Side-chain preferences of a minibinder against the protease Prp

An isoleucine on a helix of the target lies where the binder's first and second helices meet it. The target is the ribosomal processing cysteine protease Prp from Bacillota, and the binder is a three-helix minibinder of 73 residues. All structures and binding changes described here are computed predictions, not laboratory measurements.

Target sequence: MIKVTIYHNEKNECVGFRASGHAGQDECGQDIVCAAASILMINTVNAIEQFTGDEFSLVSDEDDGSMECRLAGHPSKEAELLLKTMVQGLTAMEDDEDYTQYIDIIFEEV

Starting binder sequence: SAEKLLAMALGQAAAAQAPNATEEEVDERVDKAFEENKDILGGALEDVDEEELKEEIKEYMKENLEMMREAMS

Co-folded model of the target and the binder:
């Protein structure tokens, strides 16, 4: 199971995320939900770096299979759009009756 | 169903990596997104028709590009 925490601020703006359950074991290579979620999260972080001026922290641990991304301040419109699009894709997986048991999304105010 | 989930994820990734892509550039960007994410996909590509998957990725990419451009205008 993949657990994703979406960070939002007081204005309900998306400012980051943390994901766990991506253990570096062979199981992730056979789990369609893990692959799709990894693609969404990694590519979103790359796009924020390439196309926005936002500063962010990225912390990952290969042993835990965890990743955390936090914007340093209030999000630009571009960065928030990229993060919300990522959340939309992750939510679609959670809402799919075939895959809903493999992903859990929670929201946390920071 | 598995094919559609992967196509959605790759289409969103392709759009995020090329937010200014023209319709003429979409095929190239779909190919890049597929290749750059092959390691993550791993066994998930088992028994998947690659050409059919790329067509689905293309559709999702176009939808995401339109959404992003409207939000940015």
């Amino acid at each position: 199971m993949i657990k994703v925490t979406i960070y939002h601020n007081e204005k309900n703006e998306c400012v980051g995320f943390r994901a766990s359950g991506h253990a570096g074991q062979d199981e992730c290579g056979q789990d369609i939900v893990c692959a799709a979620a990894s693609i969404l999260m990694i590519n979103t972080v790359n796009a924020i770096e390439q196309f926005t001026g936002d500063e962010f922290s990225l912390v990952s641990d290969e042993d835990d299979g965890s990743m955390e991304c936090r914007l340093a301040g209030h999000p630009s419109k571009e960065a928030e759009l990229l993060l919300k699009t990522m959340v939309q894709g992750l939510t679609a997986m959670e809402d799919d009756e075939d895959y809903t048991q493999y992903i859990d999304i929670i929201f946390e105010e920071v | 169903s598995a094919e559609k989930l992967l196509a959605m994820a790759l289409g969103q990734a392709a759009a995020a990596q090329a937010p200014n892509a023209t319709e003429e550039e979409v095929d190239e960007r779909v190919d890049k997104a597929f290749e750059e994410n092959k390691d993550i996909l791993g066994g998930a590509l088992e028994d998947v028709d690659e050409e059919e998957l790329k067509e689905e990725i293309k559709e999702y990419m176009k939808e995401n590009l339109e959404m992003m451009r409207e939000a940015m205008s």

That isoleucine is target I39. Mutations are always in the binder, and each candidate is made from, and compared with, the best design so far.

The first candidate is A9->L + L10->I, in helix 1. A9 rests against target A36, I39 and L40, and L10 against I39. In short, the prediction is far worse. No reliable complex emerges, so the new contacts are unknown. Position 9 may be fitted to a methyl group, although the change at position 10 could also be responsible. The starting design stays.

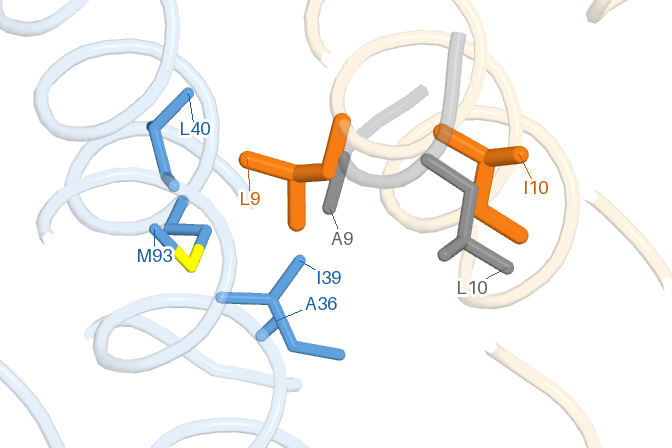
A9->L + L10->I near target A36, I39, L40 and M93, with old side chains gray, new ones orange and target residues blue. Each close-up shows one of several predicted models, with close polar atoms joined by dashes; the description keeps to bonds found in a majority of the models.

The next candidate is Q17->M + A44->L. Q17, in helix 1, hydrogen-bonds to the backbone of target N43, and loop residue A44 touches target I32. Bearing these substitutions, the binder is predicted to bind more strongly, and both are kept. M17 lies against target N46 and A47, L44 covers target D31 and I32, and binder I40 gains target S38. Extra buried surface may explain the gain, but neither mutation is tested alone.

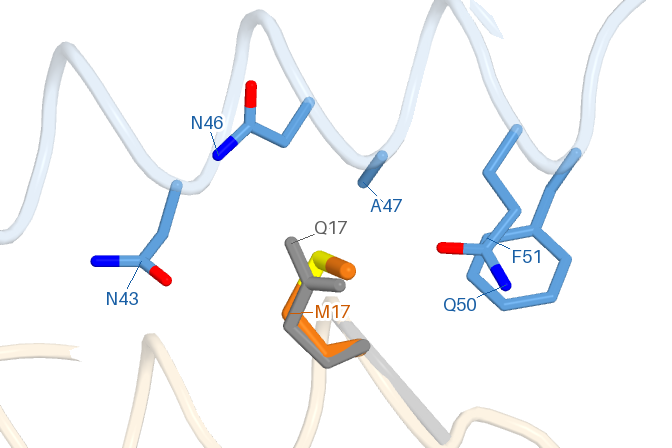
Q17->M beside target N43, N46, A47, Q50 and F51.

A13->V + A71->G alters a helix 1 alanine facing target N43 and a helix 3 alanine facing target L81. When the pair is introduced, the modelled complex is weaker, and the candidate is dropped. V13 touches target I39 and N43, but G71 makes no lasting contact, and binder M17, P19 and M72 lose target N46, F51 and E78, respectively. Branched valine may prop the helix away from the surface, or glycine may loosen the end of helix 3.

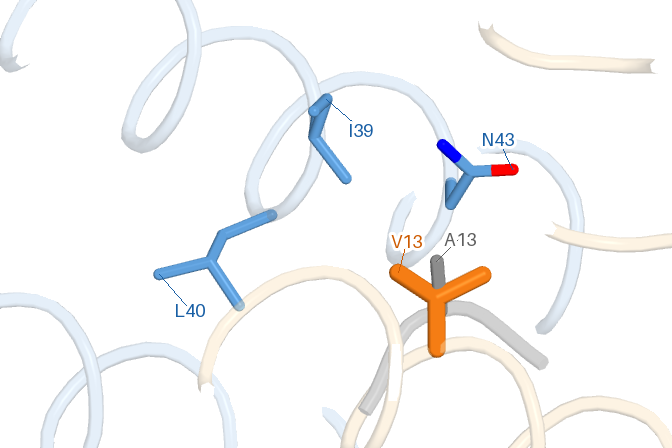
A13->V beside target I39, L40 and N43.

L5->Y + L10->Q replaces two helix 1 leucines. L5 sits among target I32, V33, A36, M93 and Y99, while L10 leans on target I39. The computed verdict is far worse, and neither mutation is kept. The binder cannot be placed with confidence. Tyrosine may be too bulky for this hydrophobic pocket, and polar glutamine may be a poor partner for an isoleucine.

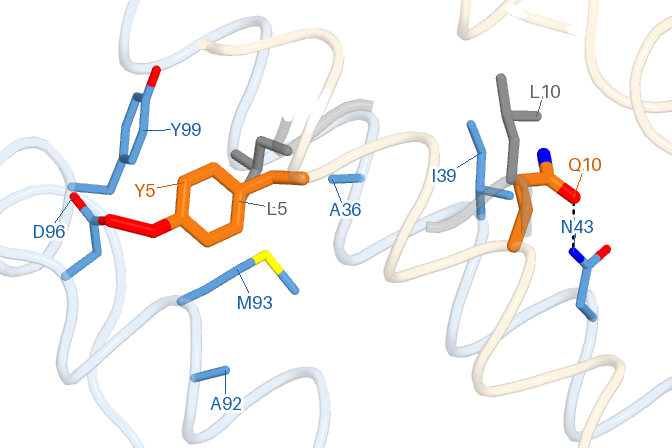
L5->Y + L10->Q with target residues including A36, I39, M93 and Y99.

A9->G + M67->L removes the methyl group facing target A36, I39 and L40 and changes a helix 3 methionine that grazes target Q88. With these substitutions, the binder is expected to bind much less strongly, so they are discarded. There is no dependable structure to inspect. Glycine could leave a gap and destabilize helix 1, though a contribution from L67 cannot be excluded.

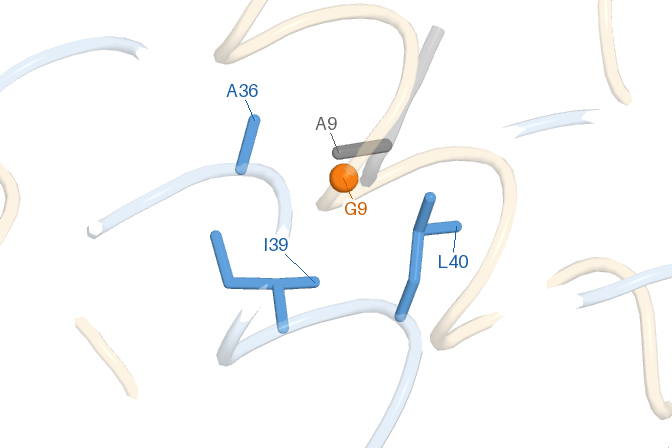
A9->G overlaid on the earlier design's pose, with target A36, I39 and L40.

L44->T + N64->L changes the loop leucine on target D31 and I32 and a helix 3 asparagine that just reaches target T85. When both are introduced, the predicted complex is much weaker, and the best design so far stands. The binding arrangement becomes uncertain. Shorter, more polar threonine may cover target I32 poorly, but its effect cannot be separated from that of L64.

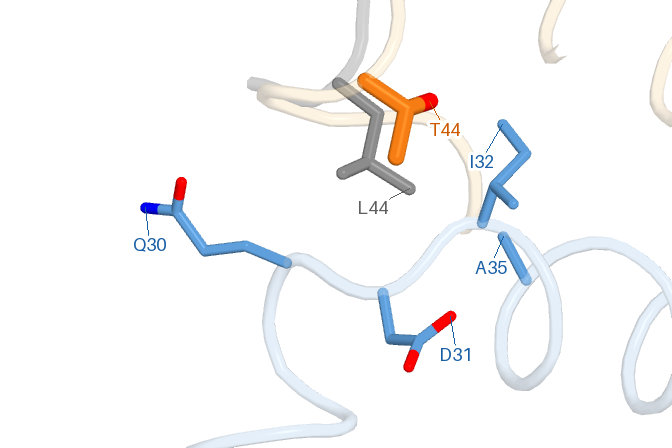
L44->T beside target Q30, D31, I32 and A35.

L41->A + E46->D shortens a helix 2 leucine that contacts target I39 and a loop glutamate with no persistent target contact. Put briefly, the prediction is far better, and this becomes the best design so far. A41 only brushes target A35, D46 stays off the interface, and binder I40 trades target A35 for I42. Less bulk may let helix 2 settle more comfortably around target I39, although these modest contact changes do not establish which mutation helps.

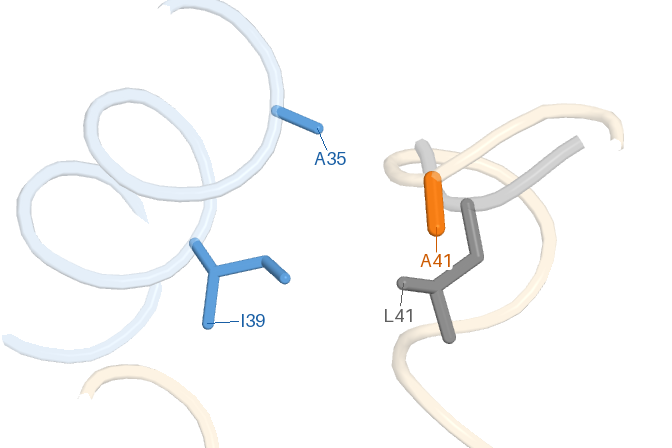
L41->A beside target A35 and I39.

L5->M + N37->Y alters the leucine in the pocket around target V33 and A36, along with a helix 2 asparagine that touches target I39 and hydrogen-bonds to N43. Carrying this pair, the binder has much lower predicted affinity, and it is set aside. M5 reaches target D96 but loses V33 and A36. Y37 keeps the hydrogen bond, yet contacts shift elsewhere, with binder P19 leaving target F51 and binder I40 leaving target S38. Poorer pocket filling or displacement by the aromatic ring could be the cause.

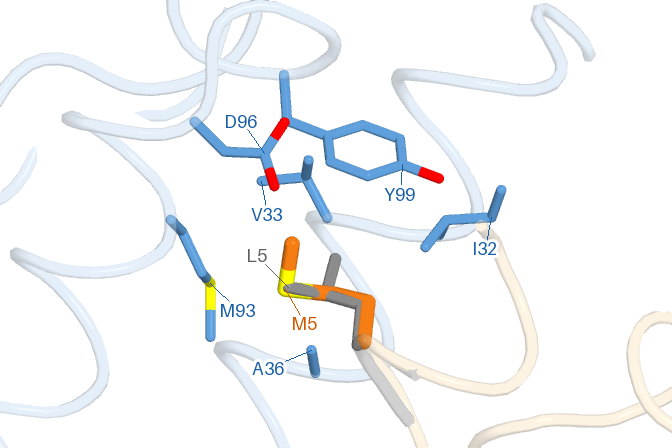
L5->M among target I32, V33, A36, M93, D96 and Y99.

Q12->M + P19->E comes next. Q12, in helix 1, lies against target L40 and T85 and hydrogen-bonds to the T85 backbone, while loop residue P19 rests on target F51. Once these mutations are made, the computed complex is far weaker, and neither is retained. No well-defined binding mode remains. Methionine cannot donate the hydrogen bond, and glutamate puts a flexible, charged group beside an aromatic ring, so either may be costly.

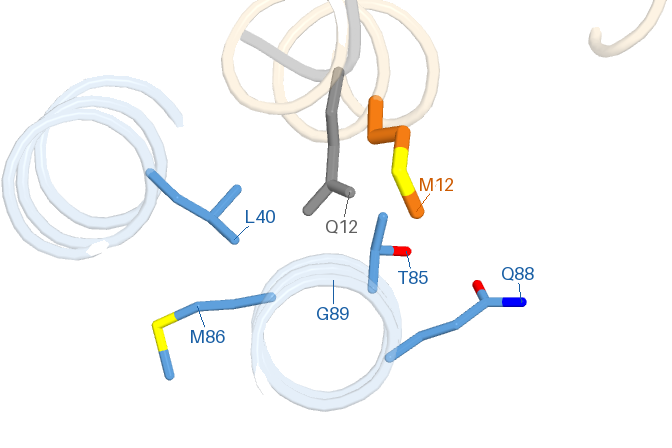
Q12->M beside target L40, T85, M86, Q88 and G89.

M8->K + P19->W replaces the helix 1 methionine lying over target G89 and M93 and the proline on target F51. In a word, the predicted result is worse, and the pair is not kept. Neither new side chain holds a steady contact with the target. Charged lysine probably prefers solvent to this nonpolar patch, and tryptophan may not fit where the compact proline does.

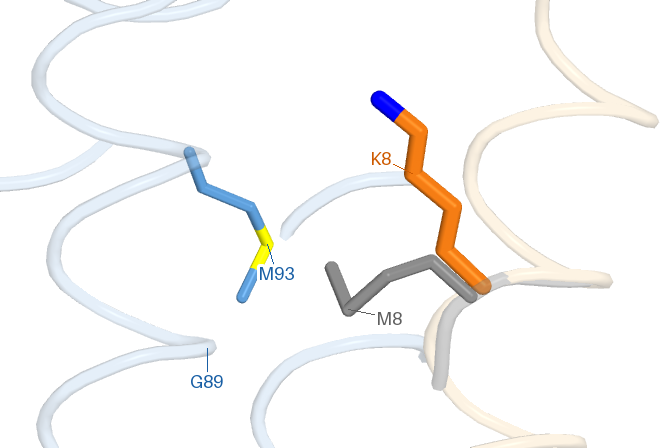
M8->K beside target G89 and M93.

S1->M + A16->W changes the N-terminal serine, whose backbone hydrogen-bonds to target Y99, and a helix 1 alanine in marginal contact with target A47, F51 and L82. Bearing these substitutions, the binder is modelled as binding far less strongly, and both are rejected. Its position on the target is unresolved. The indole ring plausibly exceeds the room at position 16, though M1 may contribute.

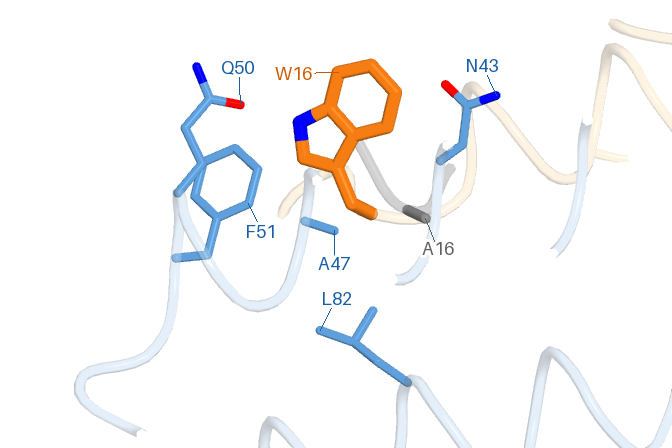
A16->W overlaid on the earlier design's pose, with target N43, A47, Q50, F51 and L82.

A16->V + M72->L alters the same loosely fitting alanine and a helix 3 methionine that now touches target K77, E78 and L81. When the pair is introduced, the predicted complex is tighter, and both mutations carry forward. V16 sits against target N43, A47 and L82, while L72 retains only L81. Valine appears to fill a space that alanine leaves open and tryptophan would overfill, but leucine may share the credit.

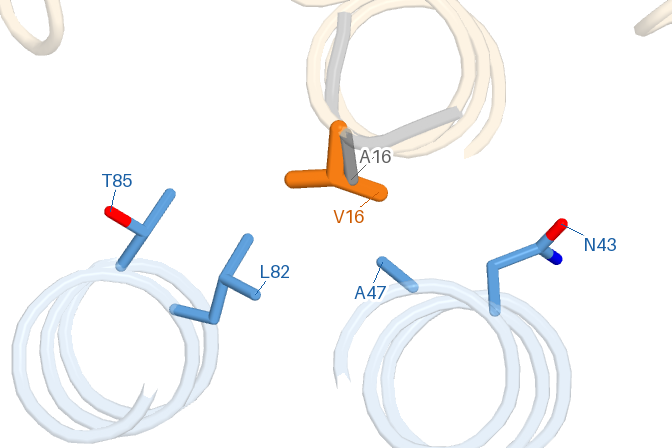
A16->V beside target N43, A47, L82 and T85.

V26->I + K58->R makes conservative changes in helices 2 and 3, at positions with no regular contact with the target. The computed outcome, in a word, is better, and both are adopted. Neither new residue engages the target, and binder M8 loses target M93. The contacts do not explain this gain.

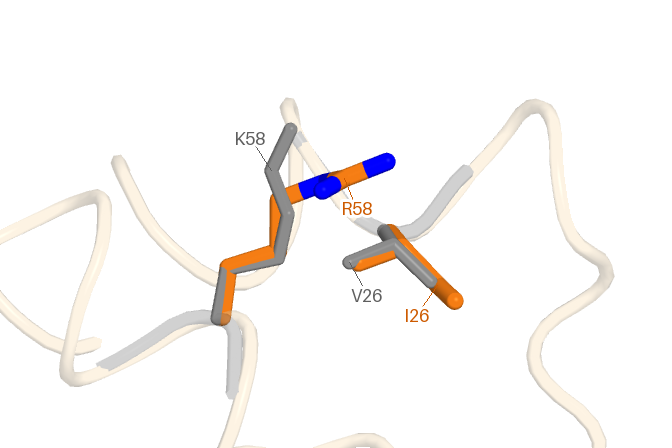
V26->I + K58->R, with no target residue near enough to be drawn.

M17->Q + E51->D restores glutamine where methionine now touches target N43, N46 and A47, and shortens a helix 3 glutamate outside the interface. With these substitutions, the binder's predicted affinity is about the same, and the best design so far keeps M17 and E51. Q17 regains its hydrogen bond to the target N43 backbone, and D51 makes no stable contact. The bond and the packing may be of similar worth, which suggests, without proving, that L44 supplies the earlier gain from Q17->M + A44->L.

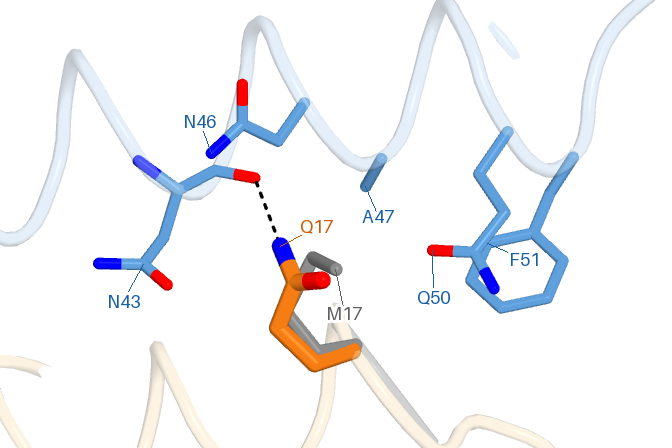
M17->Q beside target N43, N46, A47, Q50 and F51.

A9->L + A41->S changes the alanine facing target A36, I39 and L40 and the alanine that skims target A35. When these are introduced, the modelled complex is much weaker, and they are discarded. No trustworthy placement is found. Every candidate that alters A9 fares badly, which points to a space sized for alanine, although each carries a second mutation.

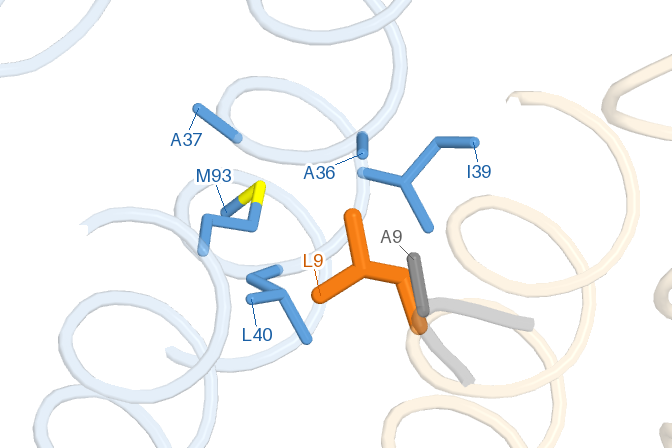
A9->L overlaid on the earlier design's pose, with target A36, A37, I39, L40 and M93.

Q12->Y + M68->L replaces the glutamine that touches target L40 and bonds to the T85 backbone, and a helix 3 methionine on target L81. Summed up, the prediction is worse, and neither is kept. Y12 contacts target L40, T44, T85 and M86 and hydrogen-bonds to T44 and the L82 backbone, while L68 stays on target L81. Helix 3 gains contacts with target K77 and E78, but the T85 bond disappears and binder M17 loses target N43. The larger ring may disturb the seating of helix 1 more than its added contacts repay.

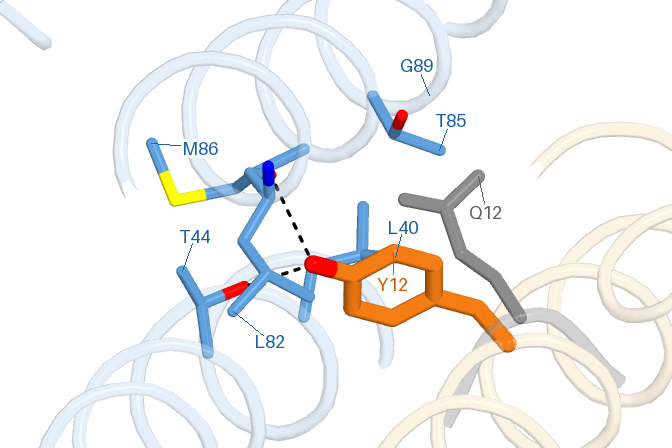
Q12->Y among target L40, T44, L82, T85, M86 and G89.

The best design overall carries A16->V + Q17->M + V26->I + L41->A + A44->L + E46->D + K58->R + M72->L. It is predicted to bind far better than the starting design, with a confidently modelled interface.

Final binder sequence: SAEKLLAMALGQAAAVMAPNATEEEIDERVDKAFEENKDIAGGLLDDVDEEELKEEIREYMKENLEMMREALS

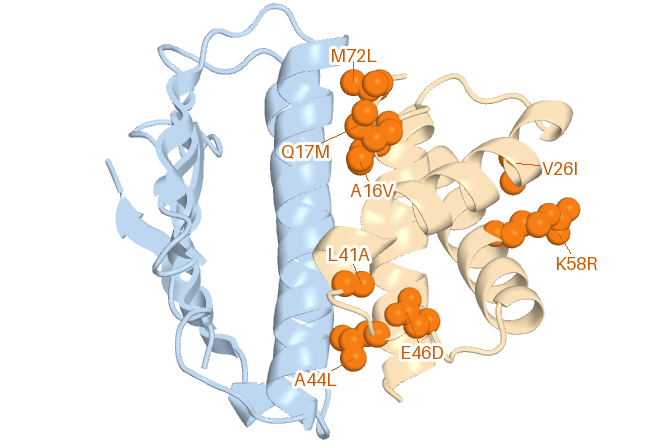
The whole final complex, with the target pale blue, the binder pale orange and side chains that differ from the start as orange spheres.

The predictions favor a binder whose first helix fits the target closely: leucine at position 5 in the pocket of target I32, V33, A36, M93 and Y99, nonpolar residues at 8 and 10, and alanines at 9 and 13. They also favor glutamine at 12 for the target T85 backbone, a modest hydrophobic residue such as valine at 16, and proline at 19 on target F51. Position 17 appears to accept methionine or glutamine. Around target I39, the preferred arrangement has binder N37 bonded to target N43, binder I40 in close contact and a small residue at 41. Binder L44 covers target I32, and binder M68, A71 and L72 gather on target L81.

Because the mutations come in pairs, the preference at any single position is an inference. With that caution, the predictions argue against resizing position 9, replacing leucine at 5, placing large aromatic rings at 12, 16, 19 or 37, and putting polar or charged side chains on the nonpolar contacts at 8, 10, 19 and 44.